# Minibinder design against a Vitreoscilla pyrimidine dimer DNA glycosylase

The target was a pyrimidine dimer DNA glycosylase from Vitreoscilla, a type of enzyme that repairs ultraviolet damage to DNA. The site was a mostly helical surface toward its C-terminal end.

Target sequence: MRLWHHDLLPYLPRSQLLAQWRELNSIYAKEDQHVLINYVYEYPKEDLYAYSLMVVAQMQARGFQIRAWDKYEAYFAAYRTLKPSQLPRQPFAKHHDGAYLNVCFFNLYEKWVCGQKDYPIELFESLKNFWLTKTAAQNSDKEVFLNSLLRSIS

Starting binder sequence: SKKEVKRLKKKDVQAIHNVYLAAEKYHEDPTEETKKEVQKRKNELKVVGKKLKKEKKKLKKEEAQ

Structure prediction before any mutation:
């Protein structure tokens, strides 16, 4: 159980995206306790609400039908009037840092090279391009080096 | 075997990640020690890569029979 880095939500394969929604509903229902997610309770609820909206947006963009809204609606009842400008643009910013982005990226990369069935090549290529762009903005020599390594493996 | 190829693929991804971590440390603090660490992780990646290539060739031969 984990919350994927918020920047990687658009690049999750179907099973990871659907699993993320189920794991969020466990938080809504009983504030589930797990060493990898307990940090979410140290942030304002606005962070989890923003993150939840990002997951919902990704599911809806892919045409998924969300039928069980009751726990989500109850959990965020006090937050439903917030405007998008009042929500954090980068939920869990301290935990979802560059190092965490890389941990999540290499986890998804492992799923791809091991042949996960619901990971289309176009989606994985988009993930790889996003990650390379993110690292290049900070270090172009690093991008050239890592791009060469990734090309030699695939 | 298919199991061994999958195991080596996981090790290969970890080895790439280790090179990335070492490279990041070197860029943040360029010393002889951090430079040697980058080379160490590159060498480990080469070893895993060779093992994976051999095992993929072995599996391909077995499936062609």
């Amino acid at each position: 159980m984990r919350l994927w880095h918020h920047d990687l939500l658009p690049y999750l394969p179907r099973s990871q995206l659907l699993a993320q929604w189920r794991e969020l509903n466990s938080i809504y229902a009983k504030e589930d306790q797990h060493v990898l997610i307990n940090y979410v309770y140290e942030y304002p609820k606005e962070d989890l609400y923003a993150y939840s909206l990002m997951v919902v947006a990704q599911m809806q963009a892919r045409g998924f039908q969300i039928r069980a809204w009751d726990k989500y609606e109850a959990y965020f009842a006090a937050y439903r009037t917030l405007k998008p400008s009042q929500l954090p643009r980068q939920p869990f910013a301290k935990h979802h840092d560059g190092a965490y982005l890389n941990v999540c990226f290499f986890n998804l990369y492992e799923k791809w090279v091991c042949g996960q069935k619901d990971y289309p090549i176009e989606l994985f290529e988009s993930l790889k391009n996003f990650w390379l762009t993110k690292t290049a903005a900070q270090n172009s020599d690093k991008e050239v080096f890592l791009n060469s390594l990734l090309r030699s493996i695939s | 075997s298919k199991k061994e190829v999958k195991r080596l693929k996981k090790k290969d991804v970890q080895a790439i990640h280790n090179v990335y971590l070492a490279a990041e440390k070197y860029h943040e603090d360029p010393t002889e020690e951090t430079k040697k660490e980058v080379q160490k992780r590159k060498n480990e990646l080469k070893v895993v890569g060779k093992k994976l290539k051999k095992e993929k060739k072995k599996l391909k031969k077995e499936e062609a029979q």

The 65-residue binder met the site mainly through its first helix. All structures and binding changes were computed by modelling each variant, and none was measured. Every mutation was made in the binder, starting from the running best, and the contact partners named are target residues.

## 1. His27→Phe

Binder His27, on the first helix, only grazed target Asn139. Replacing it gave a large predicted gain, and the variant became the running best. Phe27 lay against Lys142 and Phe145, while binder Ile16 and Tyr20 picked up further contacts. The hydrophobic ring probably covered this end of the site better than the more polar histidine.

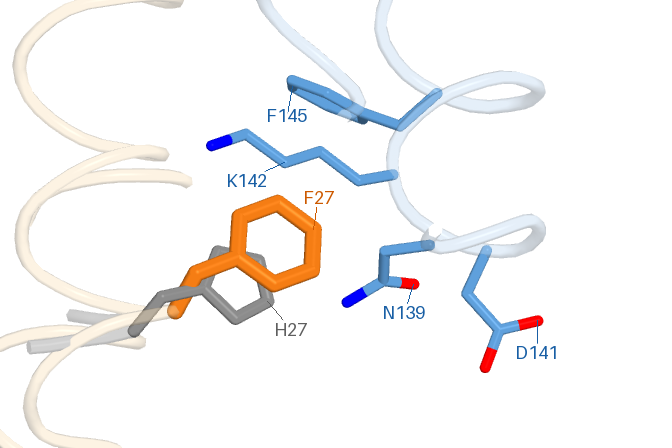
His27→Phe near Asn139, Lys142 and Phe145, with the old side chain gray, the new one orange and target residues blue. Only one of the repeated predictions is pictured each time, with dashes for its possible hydrogen bonds; the description keeps to bonds found in a majority of the models.

## 2. Asp12→Phe, Ile16→Gln and His17→Phe

On the first helix, Asp12 formed a salt bridge with target Arg151, Ile16 touched Tyr109, Leu149 and Arg151, and His17 rested on Phe106. The triple variant was predicted to bind more tightly and became the running best.

Phe12 met Ser152 and Ile153, and Phe17 spanned Asn102, Val103 and Phe106. Gln16 hydrogen-bonded to Tyr109, Ser152 and the Leu149 backbone. Both packing and polar pairing may have helped, but this variant could not separate them.

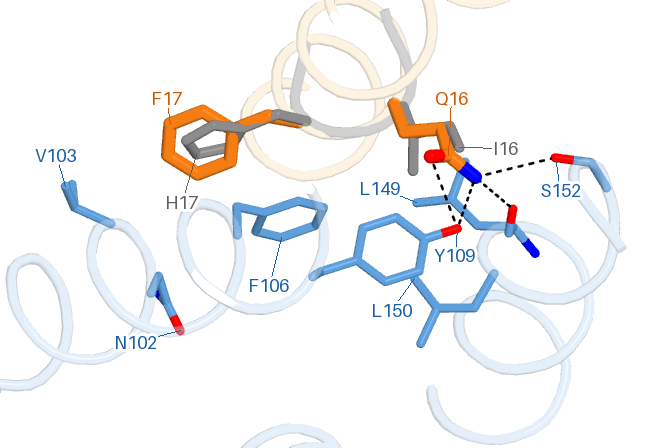
Ile16→Gln and His17→Phe with target Asn102, Val103, Phe106, Tyr109, Leu149 and Ser152.

## 3. Gln16→Asp

Gln16 hydrogen-bonded to target Tyr109, Ser152 and Leu149. With aspartate, predicted binding was about the same, and the running best stood. However, the binder adopted a different pose, with Asp16 forming a salt bridge to Arg2, so the result said little about aspartate in the original location.

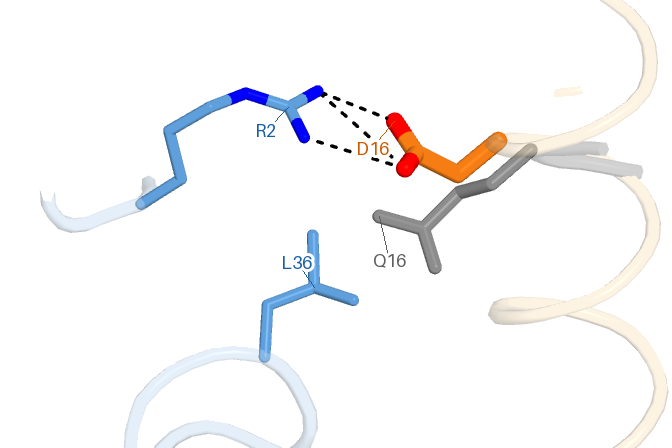
Gln16→Asp with target Arg2 and Leu36, the old binder laid onto the new pose.

## 4. Phe12→Trp

Phe12 leaned on target Ser152 and Ile153. Tryptophan made no appreciable predicted difference and was not kept. The larger ring retained both partners and reached Val113, suggesting that extra coverage here was worth little.

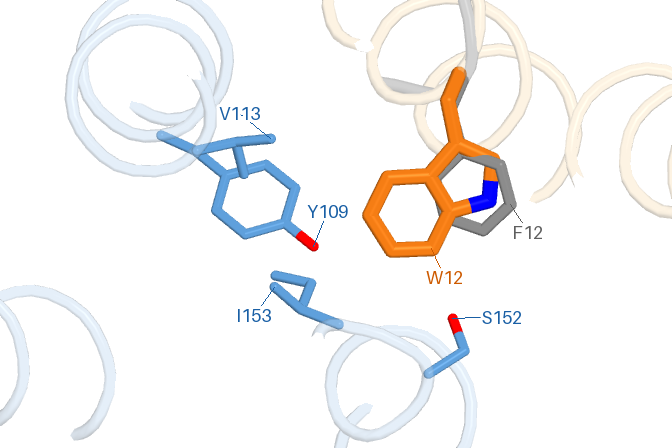
Phe12→Trp with target Val113, Ser152 and Ile153.

## 5. Gln16→Phe

Besides its hydrogen bonds, Gln16 packed against target Tyr109 and Leu149. Phenylalanine was predicted to weaken binding greatly. The ring touched Phe106, Tyr109, Leu149, Leu150 and Ile153 but could not hydrogen-bond. Broader hydrophobic contact apparently failed to replace the polar pairing, and bulk may have added to the cost.

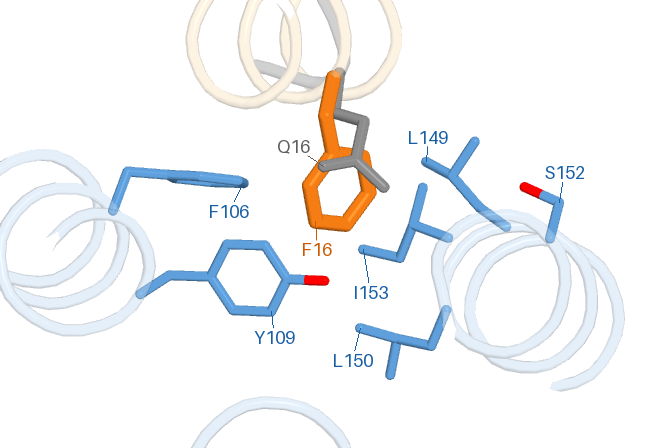
Gln16→Phe among target Phe106, Tyr109, Leu149, Ser152 and Ile153.

## 6. Gln16→Ile

This mutation restored the starting residue in place of the amide that bridged target Tyr109, Ser152 and Leu149. The result was a predicted loss. Ile16 touched Phe106, Leu149 and Ile153 without hydrogen bonds. The reversion suggested that glutamine had contributed to the predicted gain in variant 2, probably by satisfying those polar groups.

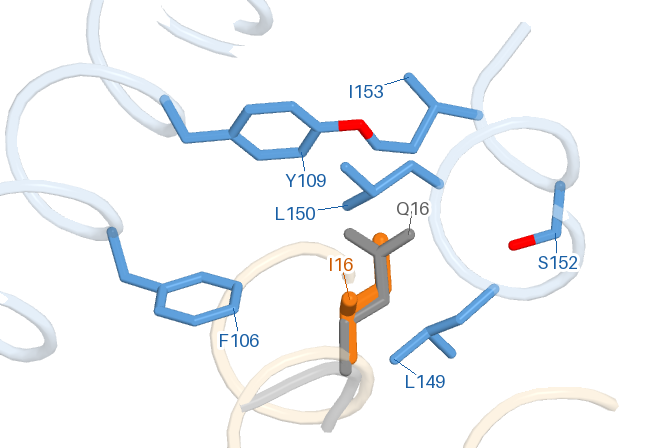
Gln16→Ile among target Phe106, Tyr109, Leu149, Ser152 and Ile153.

## 7. Val19→Met

Val19, on the first helix, sat against target Phe145 and Leu149. The methionine variant was predicted to bind more weakly. Its partners were unchanged, so the contacts gave no explanation; a long, flexible chain may have fitted less well than compact valine.

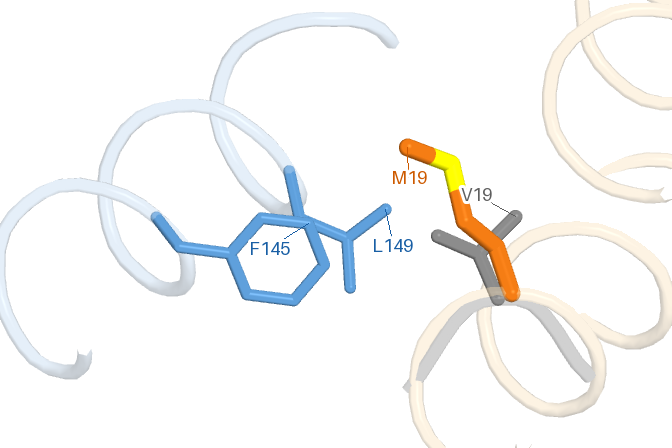
Val19→Met beside target Phe145 and Leu149.

## 8. Val13→Ile

Val13, also on the first helix, nestled against target Tyr109, Glu110 and Val113. Adding one carbon caused a large predicted loss. Ile13 touched the same residues, leaving the cause unclear, though the space may have been too tight for it.

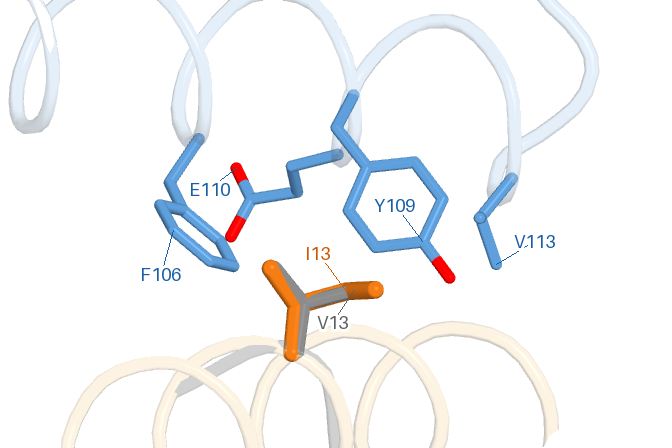
Val13→Ile against target Tyr109, Glu110 and Val113.

## 9. Phe17→Arg

Phe17 covered target Asn102, Val103 and Phe106. Arginine left predicted binding essentially unchanged and was not adopted. Arg17 kept only Phe106, so the other contacts seemed dispensable, perhaps because arginine could also lie along an aromatic ring.

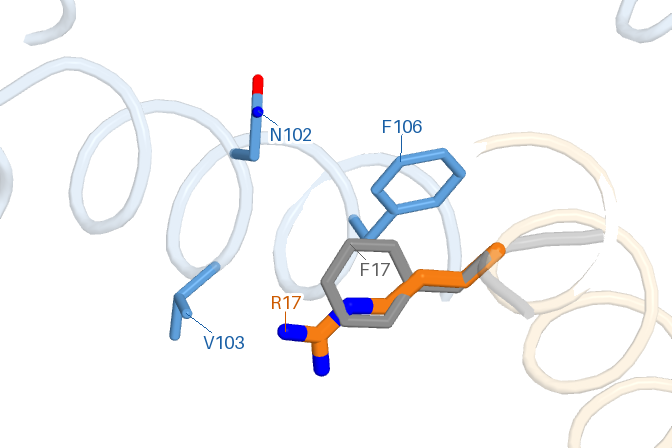
Phe17→Arg with target Asn102, Val103 and Phe106.

## 10. Phe12→Gly

This mutation removed the side chain resting on target Ser152 and Ile153. Predicted binding held about level, and Phe12 stayed in the running best. Gly12 hardly reached Ile153, but binder Gln16 and Leu45 now touched it, while binder Phe27 lost Asp141. The new contacts may have compensated for the missing ring.

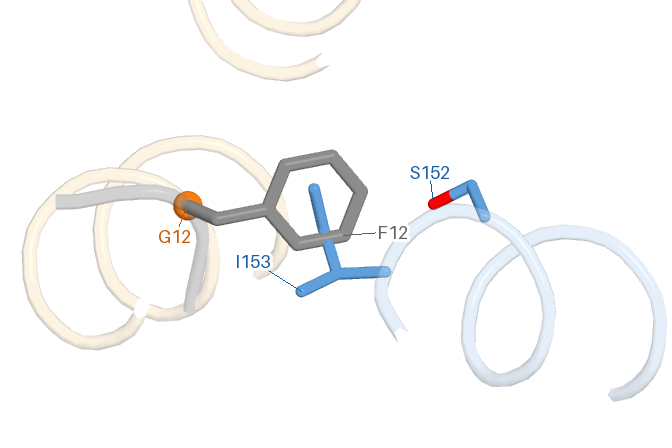
Phe12→Gly beside target Ser152 and Ile153.

## 11. Phe12→Arg

A positive charge replaced the ring next to target Ser152 and Ile153. The predicted loss was large. The binder could not be placed reliably, so no new contacts could be read. Repulsion from target Arg151, which Asp12 had once paired with, was one possible cause.

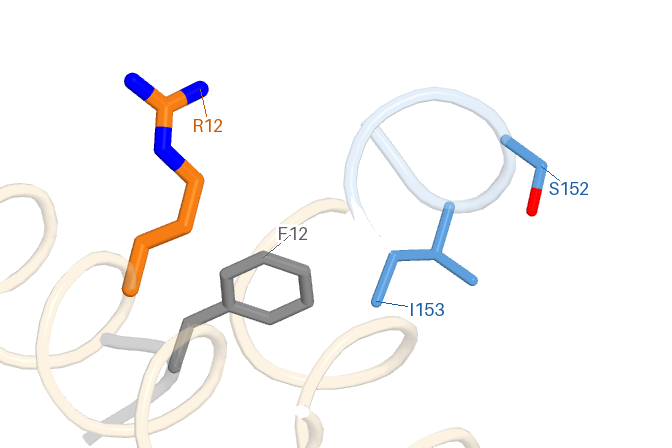
Phe12→Arg with target Ser152 and Ile153.

## 12. Val19→Pro

Val19 contacted target Phe145 and Leu149 from within the first helix. With proline, the binder was predicted to bind much more weakly. Pro19 only brushed Phe145, and binder Gln16 lost its packing against Leu149. Lacking a backbone amide hydrogen, proline probably distorted the helix.

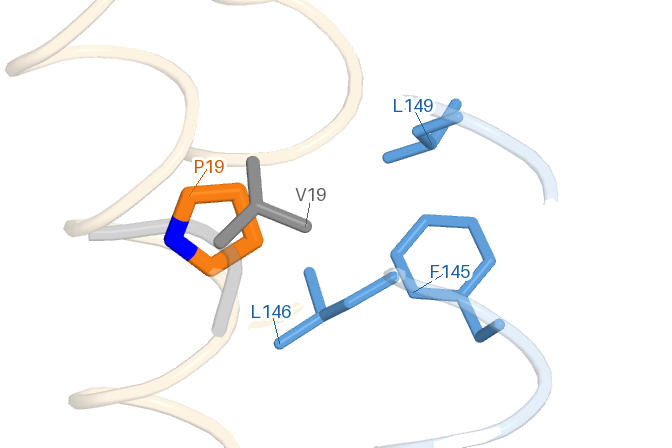
Val19→Pro near target Phe145, Leu146 and Leu149.

## 13. Lys9→Ser

Lys9, early in the first helix, lay along target Val113 and Cys114 and hydrogen-bonded to the Val113 backbone. Serine was predicted to weaken binding. It made only marginal contact with either residue and lost the hydrogen bond, probably because it was too short.

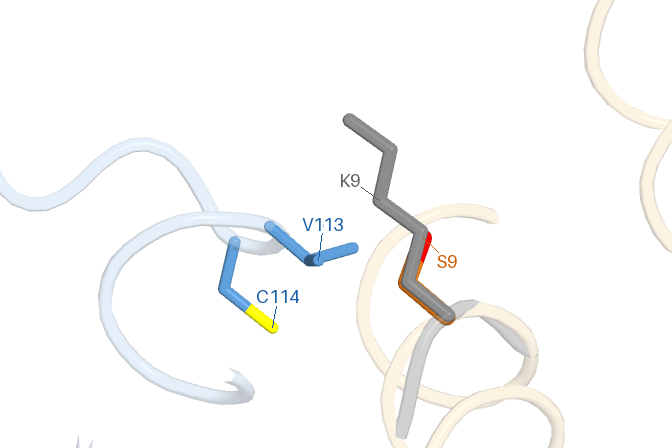
Lys9→Ser beside target Val113 and Cys114.

## 14. Phe12→Asn

A small amide replaced the ring against target Ser152 and Ile153. This brought a predicted loss. Asn12 scarcely touched Ile153, and binder Gln16 lost its hydrogen bond to the Leu149 backbone. Since glycine had been tolerated, that disturbance seemed a likelier cause than the missing ring.

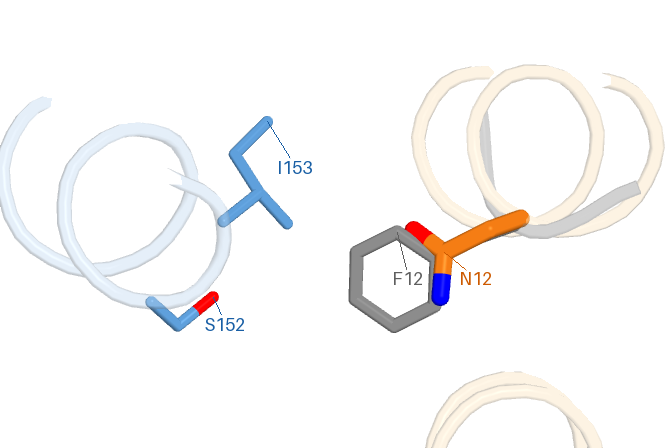
Phe12→Asn beside target Ser152 and Ile153.

## 15. Lys6→Met, Tyr20→Glu and Phe27→Trp

Along the first helix, Lys6 touched target Cys114, and Phe27 touched Asp141, Lys142 and Phe145. Tyr20 hydrogen-bonded to Asn102 and packed among Phe106, Trp131, Thr135 and Leu146. Together the mutations were predicted to weaken binding sharply.

No dependable pose emerged. Placing a charge in the largely hydrophobic pocket around position 20 was a plausible cause, but no mutation was isolated.

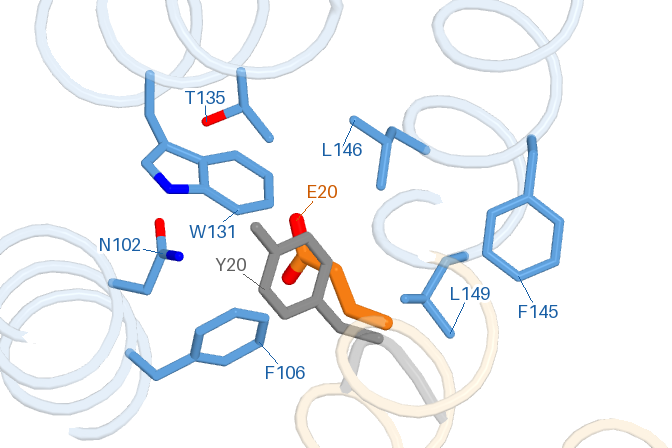
Tyr20→Glu with target Asn102, Phe106, Trp131 and Leu146, the variant laid onto the earlier design's pose.

## 16. Tyr20→Phe

Tyr20 filled that same pocket, hydrogen-bonding to target Asn102. Removing its hydroxyl was predicted to strengthen binding, and the variant became the running best. Phe20 lost the hydrogen bond but still packed against Asn102, Phe106, Trp131, Thr135 and Leu146. Burying the hydroxyl may have cost more than its bond repaid.

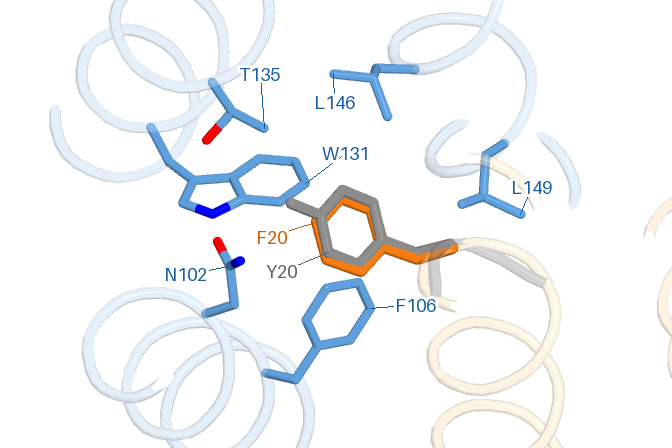
Tyr20→Phe among target Asn102, Phe106, Trp131, Thr135 and Leu146.

## 17. Phe12→Ala, Phe27→Trp and Lys42→Asn

Phe12 touched target Ser152 and Ile153, Phe27 touched Asp141, Lys142 and Phe145, and Lys42 reached Phe145 from the second helix. The combination produced a large predicted loss.

Ala12 kept only Ile153, Trp27 lost Asp141, and Asn42 had no stable partner. Binder Phe20 lost Thr135, although Gln16 gained Ile153 and Glu24 gained a hydrogen bond to Asn102. Altered packing around Phe145 may have mattered, but no single mutation could be blamed.

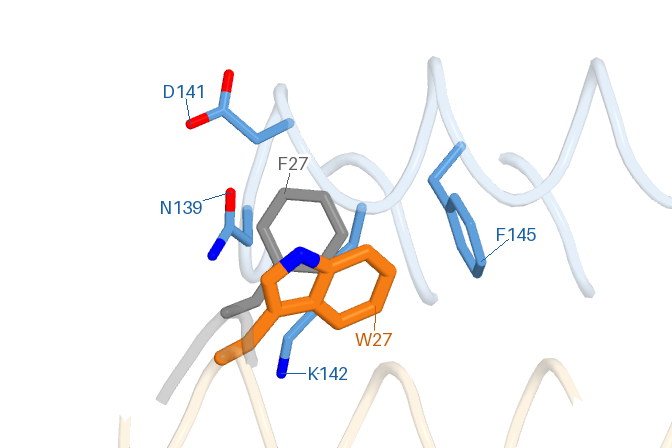
Phe27→Trp with target Asp141, Lys142 and Phe145.

## The best design and what the target wants

Variant 16 was the best overall, carrying Asp12→Phe, Ile16→Gln, His17→Phe, Tyr20→Phe and His27→Phe. It was predicted to bind far more tightly than the start, with a confidently modelled interface.

Final binder sequence: SKKEVKRLKKKFVQAQFNVFLAAEKYFEDPTEETKKEVQKRKNELKVVGKKLKKEKKKLKKEEAQ

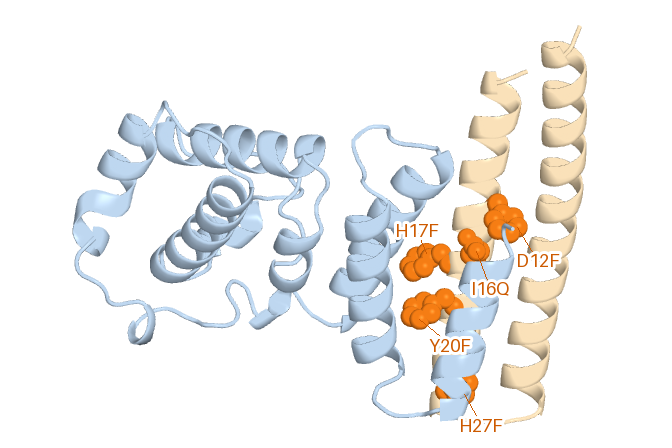
The final complex, target pale blue and binder pale orange, with side chains that differ from the start as orange spheres.

The predictions favored one helix face carrying phenylalanine at binder position 20, among target Phe106, Trp131 and Leu146, and at 27, against Lys142 and Phe145. They favored glutamine at 16 to hydrogen-bond with Tyr109, Ser152 and Leu149, compact valines at 13 and 19, and a lysine at 9 long enough to reach the Val113 backbone. Binder Glu24 paired with target Lys142 but was never varied.

Position 17 accepted phenylalanine or arginine, and position 12 accepted phenylalanine, tryptophan or glycine. The predictions argued against arginine or asparagine at 12, hydrophobic replacements at 16, larger side chains at 13 or 19, proline at 19, and shortening Lys9.